Biochemist: The target is a bacterial DNA methylase, possibly just one domain of it: MPRRKIIPYNPALKELARKLRNNATKAERVLWHSLSGKQCFGYDFHRQKPIGNYIVDFFCQELMLAIEVDGVSHNQESVQIKDRQKEEFLNSIGIDVLRFQDSDIYPENRDALRAIEEYVIEFEKINKIDTPPTPSQEGTINFSAKSSNHIKK

The starting design is an 89-residue minibinder: MSEEEALFEFAERRMERDLEIAERLLSEGEYELLEKLINKSNKRVLRFVKFYPGEELEEERRAIAKMFVASFGALKSVLEEVLREEASQ

Here is the predicted structure of the unmutated complex.
Amino acid sequence: MPRRKIIPYNPALKELARKLRNNATKAERVLWHSLSGKQCFGYDFHRQKPIGNYIVDFFCQELMLAIEVDGVSHNQESVQIKDRQKEEFLNSIGIDVLRFQDSDIYPENRDALRAIEEYVIEFEKINKIDTPPTPSQEGTINFSAKSSNHIKK
Amino acid sequence: MSEEEALFEFAERRMERDLEIAERLLSEGEYELLEKLINKSNKRVLRFVKFYPGEELEEERRAIAKMFVASFGALKSVLEEVLREEASQ
């Protein structure tokens, strides 16, 4: 199995992705607060990630999971067709998509986080990734405490 | 390597990983997870065939997809036989 895989993307999207990260919607900011810094079970999410000819709102490569937050204009048929095309492309290269509306994220709504948690739990069961019992801390003073990655392994 | 070829190779490697995991789940008796993985993998194979237009890769893409359909089909057949045997006990 190849050691590391870089998902190809159109380099012209880098500037747009940077602009989108700097101009996040409220829902995107709220969700990012919960995903950033490996807070989601130690998985490393990135915002506005270019993949192929698309930019996904949030992406974790270890999970092969894209998360999309729909705006208020999502009810338009042309937007729904484009969202379906994007999802079909992502699925075709093995990326699962979770899609949320603002109301799944705020105010004080944890539906999106619960769905992401359920995805992670199923992913870990399929891949046989168990969170071990908290091990004795012998000799690991400075390092299991610094990174949730150590806990996730 | 072109962008299309790189995405094709990436998708193929994902299907290979799915097959390896599916074989492991079968050997470990994880039948519910195996059925879920087979269903997801077949969906991915179908999207793989449909999404990458372009005559230069179409025949190779189809041949690879047929191989994965056959492989997951064989695993599904074995799973169904095992579940029938357990139900008769």

Where do they meet?

Structural biologist: The binder's first two helices lie across a site that includes the target's nonpolar P8, F89, I93 and I126, acidic E88, D96 and E122, and basic K5 and K128. None of these binders has been made or assayed, so every structure and binding effect is a prediction.

Biochemist: Binder R44, in helix 2, rests on target G94 and forms a salt bridge with target D96. Is R44->K a gain-of-affinity swap?

Structural biologist: Yes, predicted affinity improves, and this candidate becomes the current lead. Lysine keeps those contacts and adds target N91. Its slimmer tip may fit better while supplying the same charge.

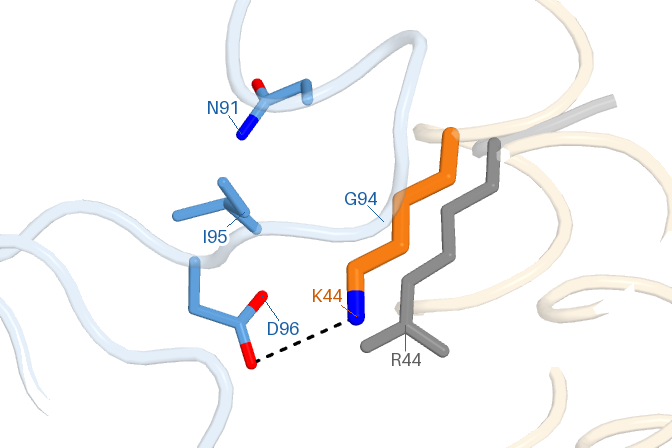
R44->K beside target N91, G94 and D96, with the old side chain gray, the new one orange and target residues blue, as in all the close-ups. Each close-up shows one of several predicted models, with close polar atoms joined by dashes; only those that persist from model to model count as bonds in the text.

Biochemist: Consider R47->A, a turn further along, where arginine lies against target E88, N91 and S92. Does it raise, lower or preserve binding?

Structural biologist: It raises predicted binding, so we keep it. Alanine gives up E88 but still meets N91 and S92. A small, helix-favoring residue probably lets the surfaces settle together.

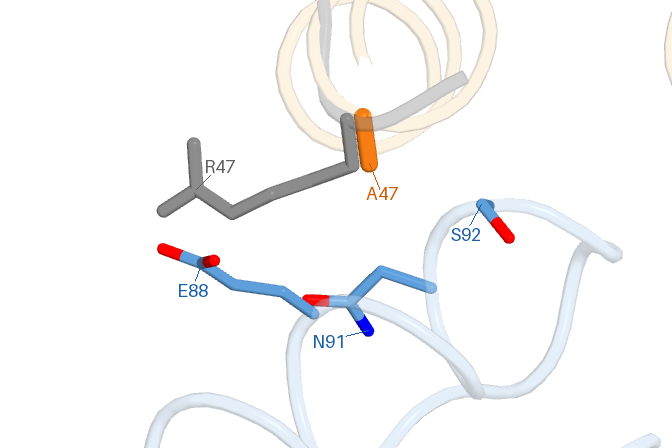
R47->A beside target E88, N91 and S92.

Biochemist: Binder K50 pairs with target E88, and binder F51 covers target E88, F89 and S92. What consequence do K50->R and F51->V have together?

Structural biologist: Modelled binding becomes stronger, and both join the current lead. Arginine keeps the salt bridge and also lies against E88, valine retains the ring's partners, and binder A47 now reaches E88. The fit may be closer, though neither swap can take sole credit.

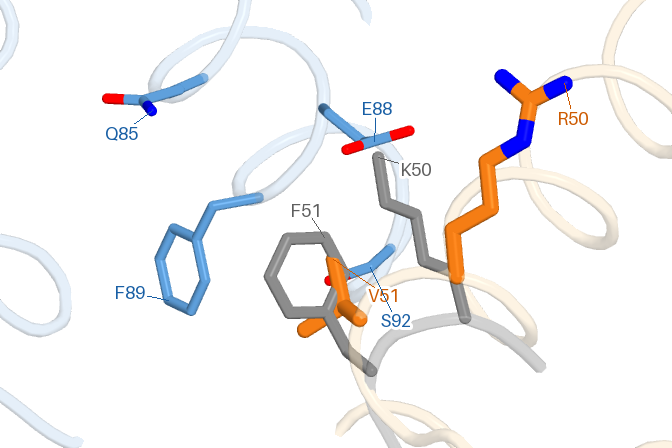
K50->R and F51->V near target E88, F89 and S92.

Biochemist: Binder E3, early in helix 1, grazes target P8 through P11, while A47 sits against target E88, N91 and S92. If E3->L and A47->V were made, would you call the binder stronger or weaker?

Structural biologist: Weaker, by prediction. Leucine gains packing on target P8, Y9, N10 and G52, but valine loses N91, and binder K43 loses its salt bridge to target E87. Branching at 47 may crowd helix 2, although the swaps aren't separated.

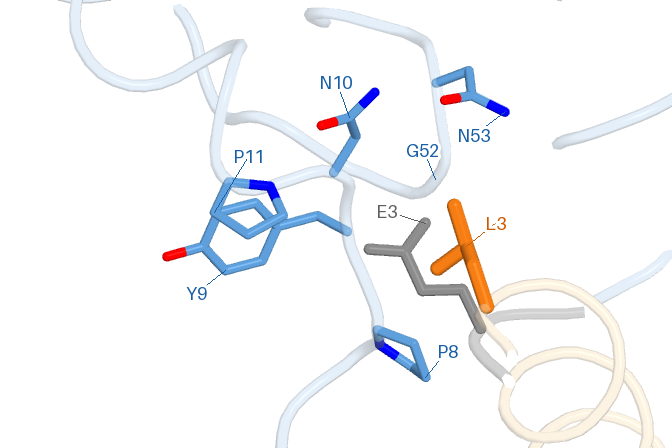
E3->L near target P8, Y9, N10 and G52.

Biochemist: Binder L7 nestles among target P8, F89 and I93. Does L7->F make it stick better?

Structural biologist: No, computed binding is worse. Phenylalanine has the same partners, but binder A6 comes off target P8 and binder L37 off target I126. The rigid ring may be too bulky for this hydrophobic patch.

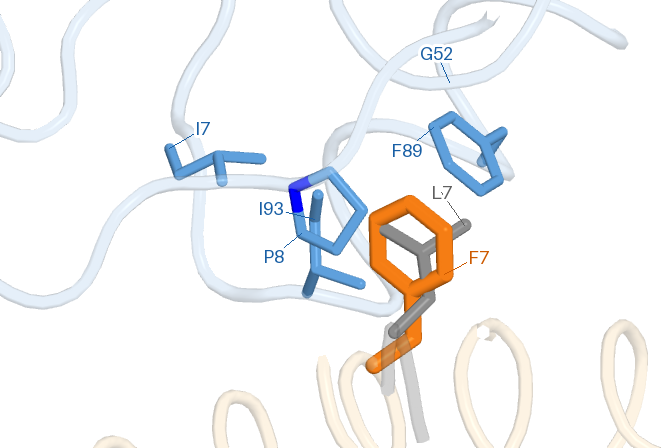
L7->F among target P8, F89 and I93.

Biochemist: Binder L19 has no consistent target contact, and K44 meets target N91, G94 and D96. Is L19->A with K44->R a gain in affinity?

Structural biologist: No, it reduces predicted affinity. Arginine keeps G94 and D96 but loses N91, matching the earlier preference for lysine. A19 stays off the target, though shrinking it could affect the binder's own packing.

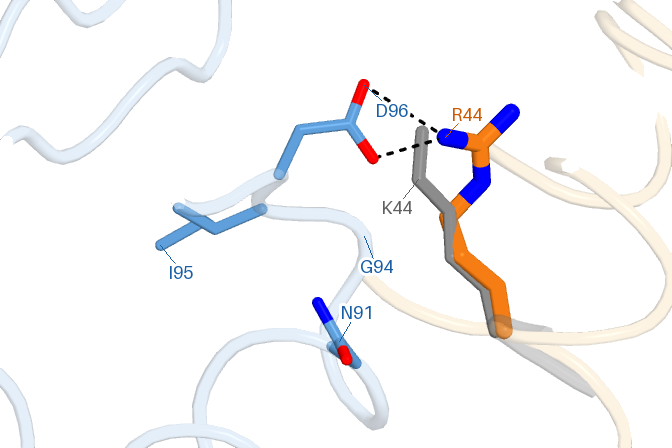
K44->R beside target N91, G94 and D96.

Biochemist: Consider E3->D, where glutamate skims the target's P8 loop, with A47->L, where alanine meets target E88, N91 and S92. Is binding raised, lowered or preserved?

Structural biologist: Lowered sharply, in the model. Aspartate only brushes P8, leucine loses N91, and the bridge from binder K43 to target E87 goes. That resembles the valine candidate and suggests crowding at 47, though position 3 changes in both.

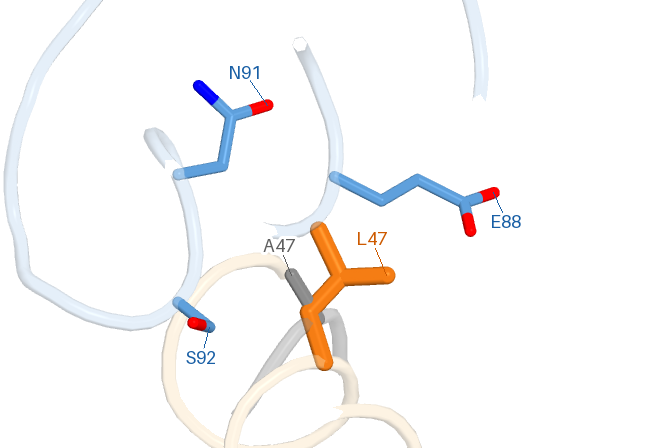
A47->L beside target E88, N91 and S92.

Biochemist: Binder L7 contacts target P8, F89 and I93, and binder E28 pairs with target K128. What follows from L7->M with E28->D?

Structural biologist: Predicted binding is about unchanged, so the current lead stays. Methionine reaches the same patch and aspartate keeps the salt bridge. A flexible chain may adapt better than a ring, although binder A6 and L37 lose contact here too, so those losses alone don't explain the phenylalanine result.

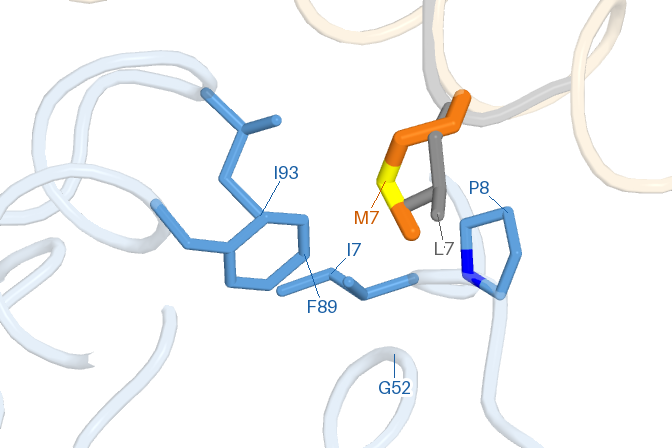
L7->M among target P8, F89 and I93.

Biochemist: In helix 2, L33 leans on target K125 and I126, and F48 just brushes target S92. With L33->M and F48->D, is the binder stronger or weaker?

Structural biologist: Far weaker in prediction, with no reliable bound arrangement to read contacts from. Putting a charge in place of a possibly buried ring could disturb the fold, but methionine may contribute too.

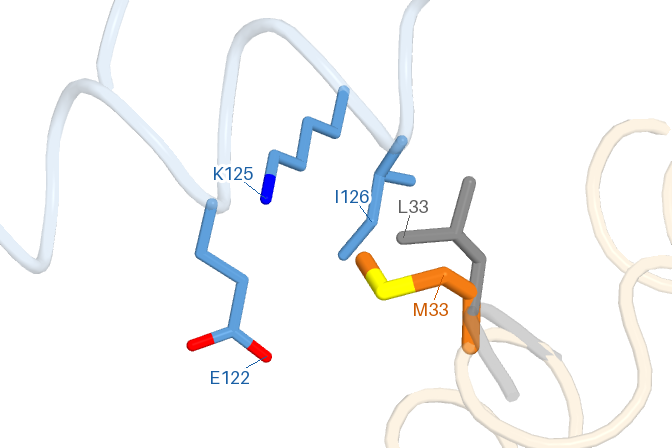
L33->M near target E122, K125 and I126.

Biochemist: In the current lead, R17 in helix 1 holds no lasting target contact. Does R17->F improve the grip?

Structural biologist: No, predicted binding stays roughly where it was, and we keep arginine. The ring only grazes target N127, so it probably buries too little surface to help.

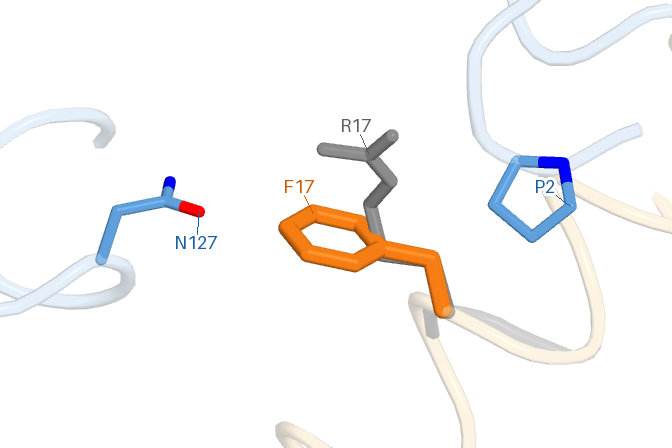
R17->F near target P2 and N127.

Biochemist: Binder K40 bridges to target D96 and E122, and binder V51 rests on target E88, F89 and S92. Is K40->V with V51->E a gain in affinity?

Structural biologist: No, predicted affinity falls steeply, and the model finds no trustworthy placement. Valine cannot form those salt bridges, and glutamate would bring a negative charge beside E88. Either could be responsible.

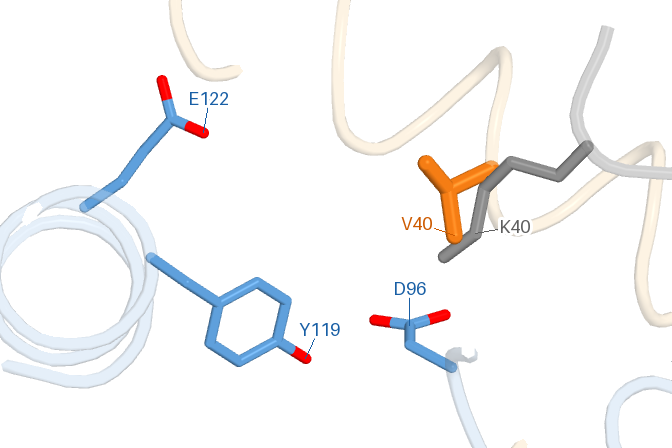
K40->V near target D96, Y119 and E122.

Biochemist: Consider L46->R, which has no stable target contact to start with, and A47->G, which removes the methyl facing target E88, N91 and S92. Do they raise, lower or preserve binding?

Structural biologist: They lower computed binding greatly. Arginine finds no steady partner, and glycine only skims E88 and S92. Losing the methyl probably costs packing and helix stability, though R46 may also hurt.

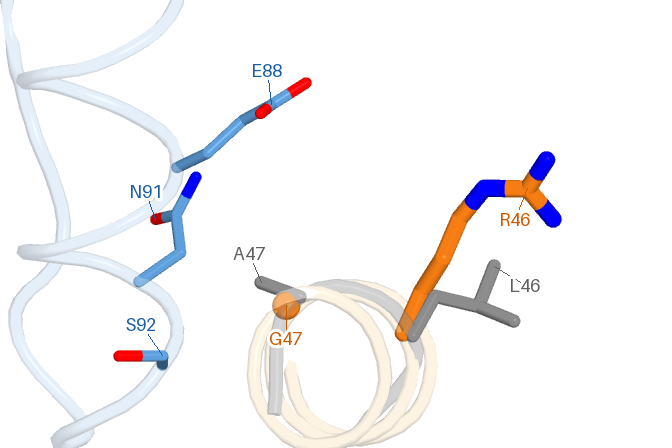
L46->R and A47->G near target E88, N91 and S92.

Biochemist: In helix 1, A6 touches target P8 and A11 touches target I93. What consequence do A6->I and A11->G have?

Structural biologist: Predicted binding becomes stronger, and this is now the current lead. Isoleucine stays on P8, while glycine has only faint contact around I93. Binder E3 settles on target P8, and binder F10 and R14 leave target M64, with F10 gaining target I6 and R14 hydrogen-bonding to the backbone of target G94. Helix 1 may shift slightly, but the credit belongs to the pair.

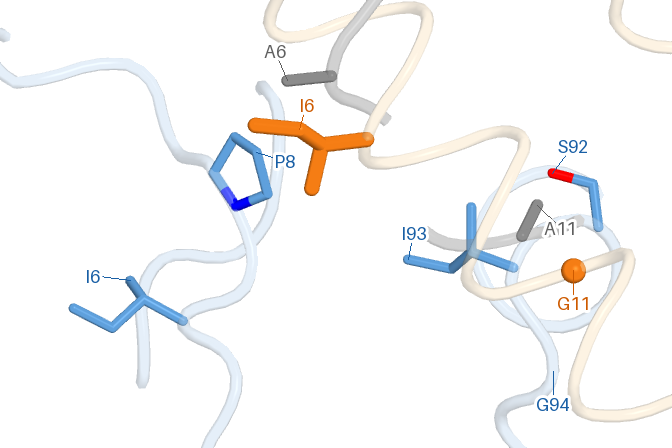
A6->I and A11->G near target I6, P8, I93 and G94.

Biochemist: Binder E9 pairs with target K5, and binder K44 with target D96, alongside N91 and G94. Would E9->Y with K44->E give a stronger or weaker binder?

Structural biologist: Much weaker, as modelled. Tyrosine has no steady contact, and glutamate sits near the like-charged D96. Binder K40 switches from target E122 to D96, and binder K43 loses target E87 and N91. Repulsion probably compounds the lost salt bridges.

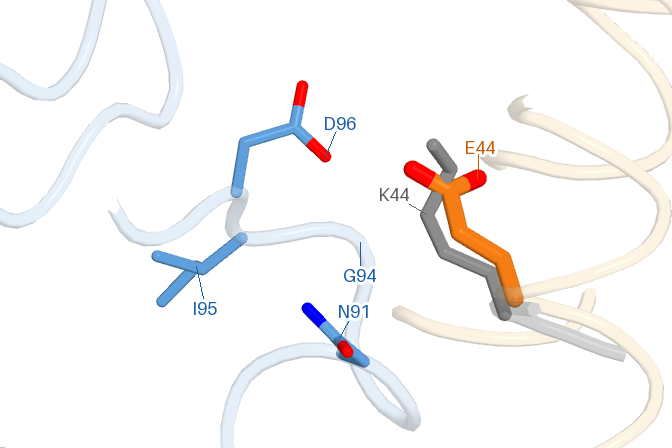
K44->E beside target N91, G94 and D96.

Biochemist: Binder E3 now rests on target P8, and binder E28 pairs with target K128. Do E3->K and E28->P make it stick better?

Structural biologist: No, predicted binding is far worse, and no dependable complex emerges. Proline removes the charge that pairs with K128 and may distort the end of helix 1. The lysine's share is unknown.

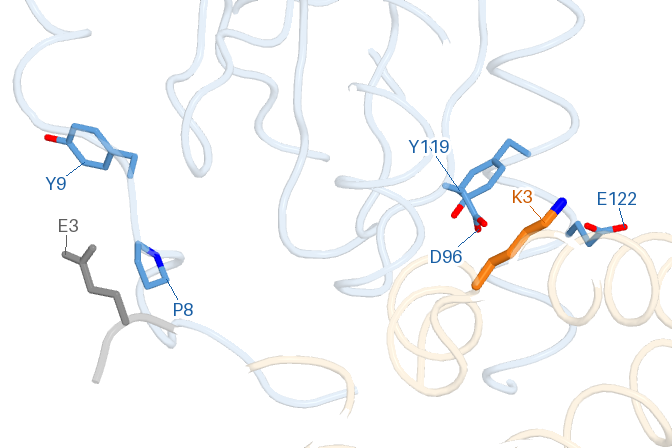
E3->K, laid onto the earlier design's pose, with target P8, Y9, D96, Y119 and E122.

Biochemist: Binder A47 still lies against target E88, N91 and S92. Is A47->P alone a gain-of-affinity swap?

Structural biologist: No, it reduces predicted affinity. Proline keeps those partners, but binder K43 loses target E87 and N91, and binder R50 no longer lies against E88. Lacking a backbone amide hydrogen, proline probably bends the helix and displaces its neighbors.

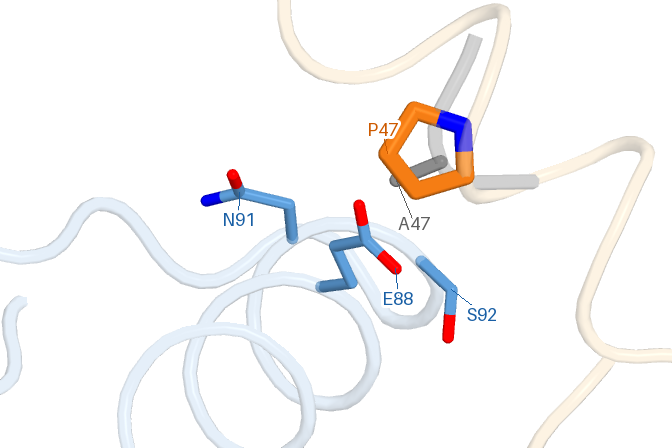
A47->P beside target E88, N91 and S92.

Biochemist: Consider E3->S, where glutamate contacts target P8, with G11->W, where glycine lightly touches target S92, I93 and G94. Is binding raised, lowered or preserved?

Structural biologist: Roughly preserved, by prediction, so the current lead stands. Serine keeps P8, and tryptophan lies on S92 and I93, while binder F10 trades target I93 for M64. Gains and losses may cancel, and position 11 apparently need not be tiny.

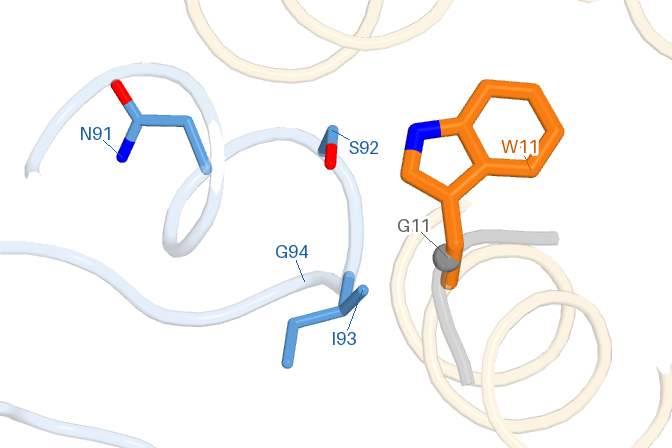
G11->W near target S92, I93 and G94.

Biochemist: Which design is best overall?

Structural biologist: The one carrying A6->I, A11->G, R44->K, R47->A, K50->R and F51->V. Its interface is confidently modelled, and its predicted binding is far better than the starting design's: MSEEEILFEFGERRMERDLEIAERLLSEGEYELLEKLINKSNKKVLAFVRVYPGEELEEERRAIAKMFVASFGALKSVLEEVLREEASQ

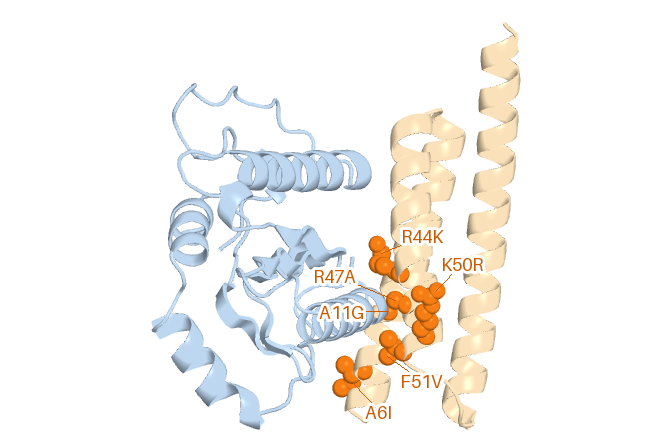
The whole final complex, with the target pale blue, the binder pale orange and side chains that differ from the start as orange spheres.

Biochemist: So what does this target want from a binder?

Structural biologist: The predictions favor nonpolar side chains on helix 1, with I6, L7 and F10 covering the target's K5 to P8 loop, F89 and I93. Position 7 suits leucine, or apparently methionine, better than phenylalanine. Binder I21 and L33 cover target I126, and binder R14 hydrogen-bonds to target G94.

Along helix 2, they favor positive charges facing the target's acids: K36 and K40 at E122, K43 at E87, K44 at D96 and R50 at E88. Binder E9 and E28 complement target K5 and K128. Against target E88 and S92, compact residues do well, with alanine at 47 and valine at 51.

They disfavor arginine or proline at 47, and lysine beats arginine at 44. On the less certain evidence of paired swaps, also avoid valine, leucine or glycine at 47, acids at 44, 48 or 51, proline at 28, and losing the charge at 40.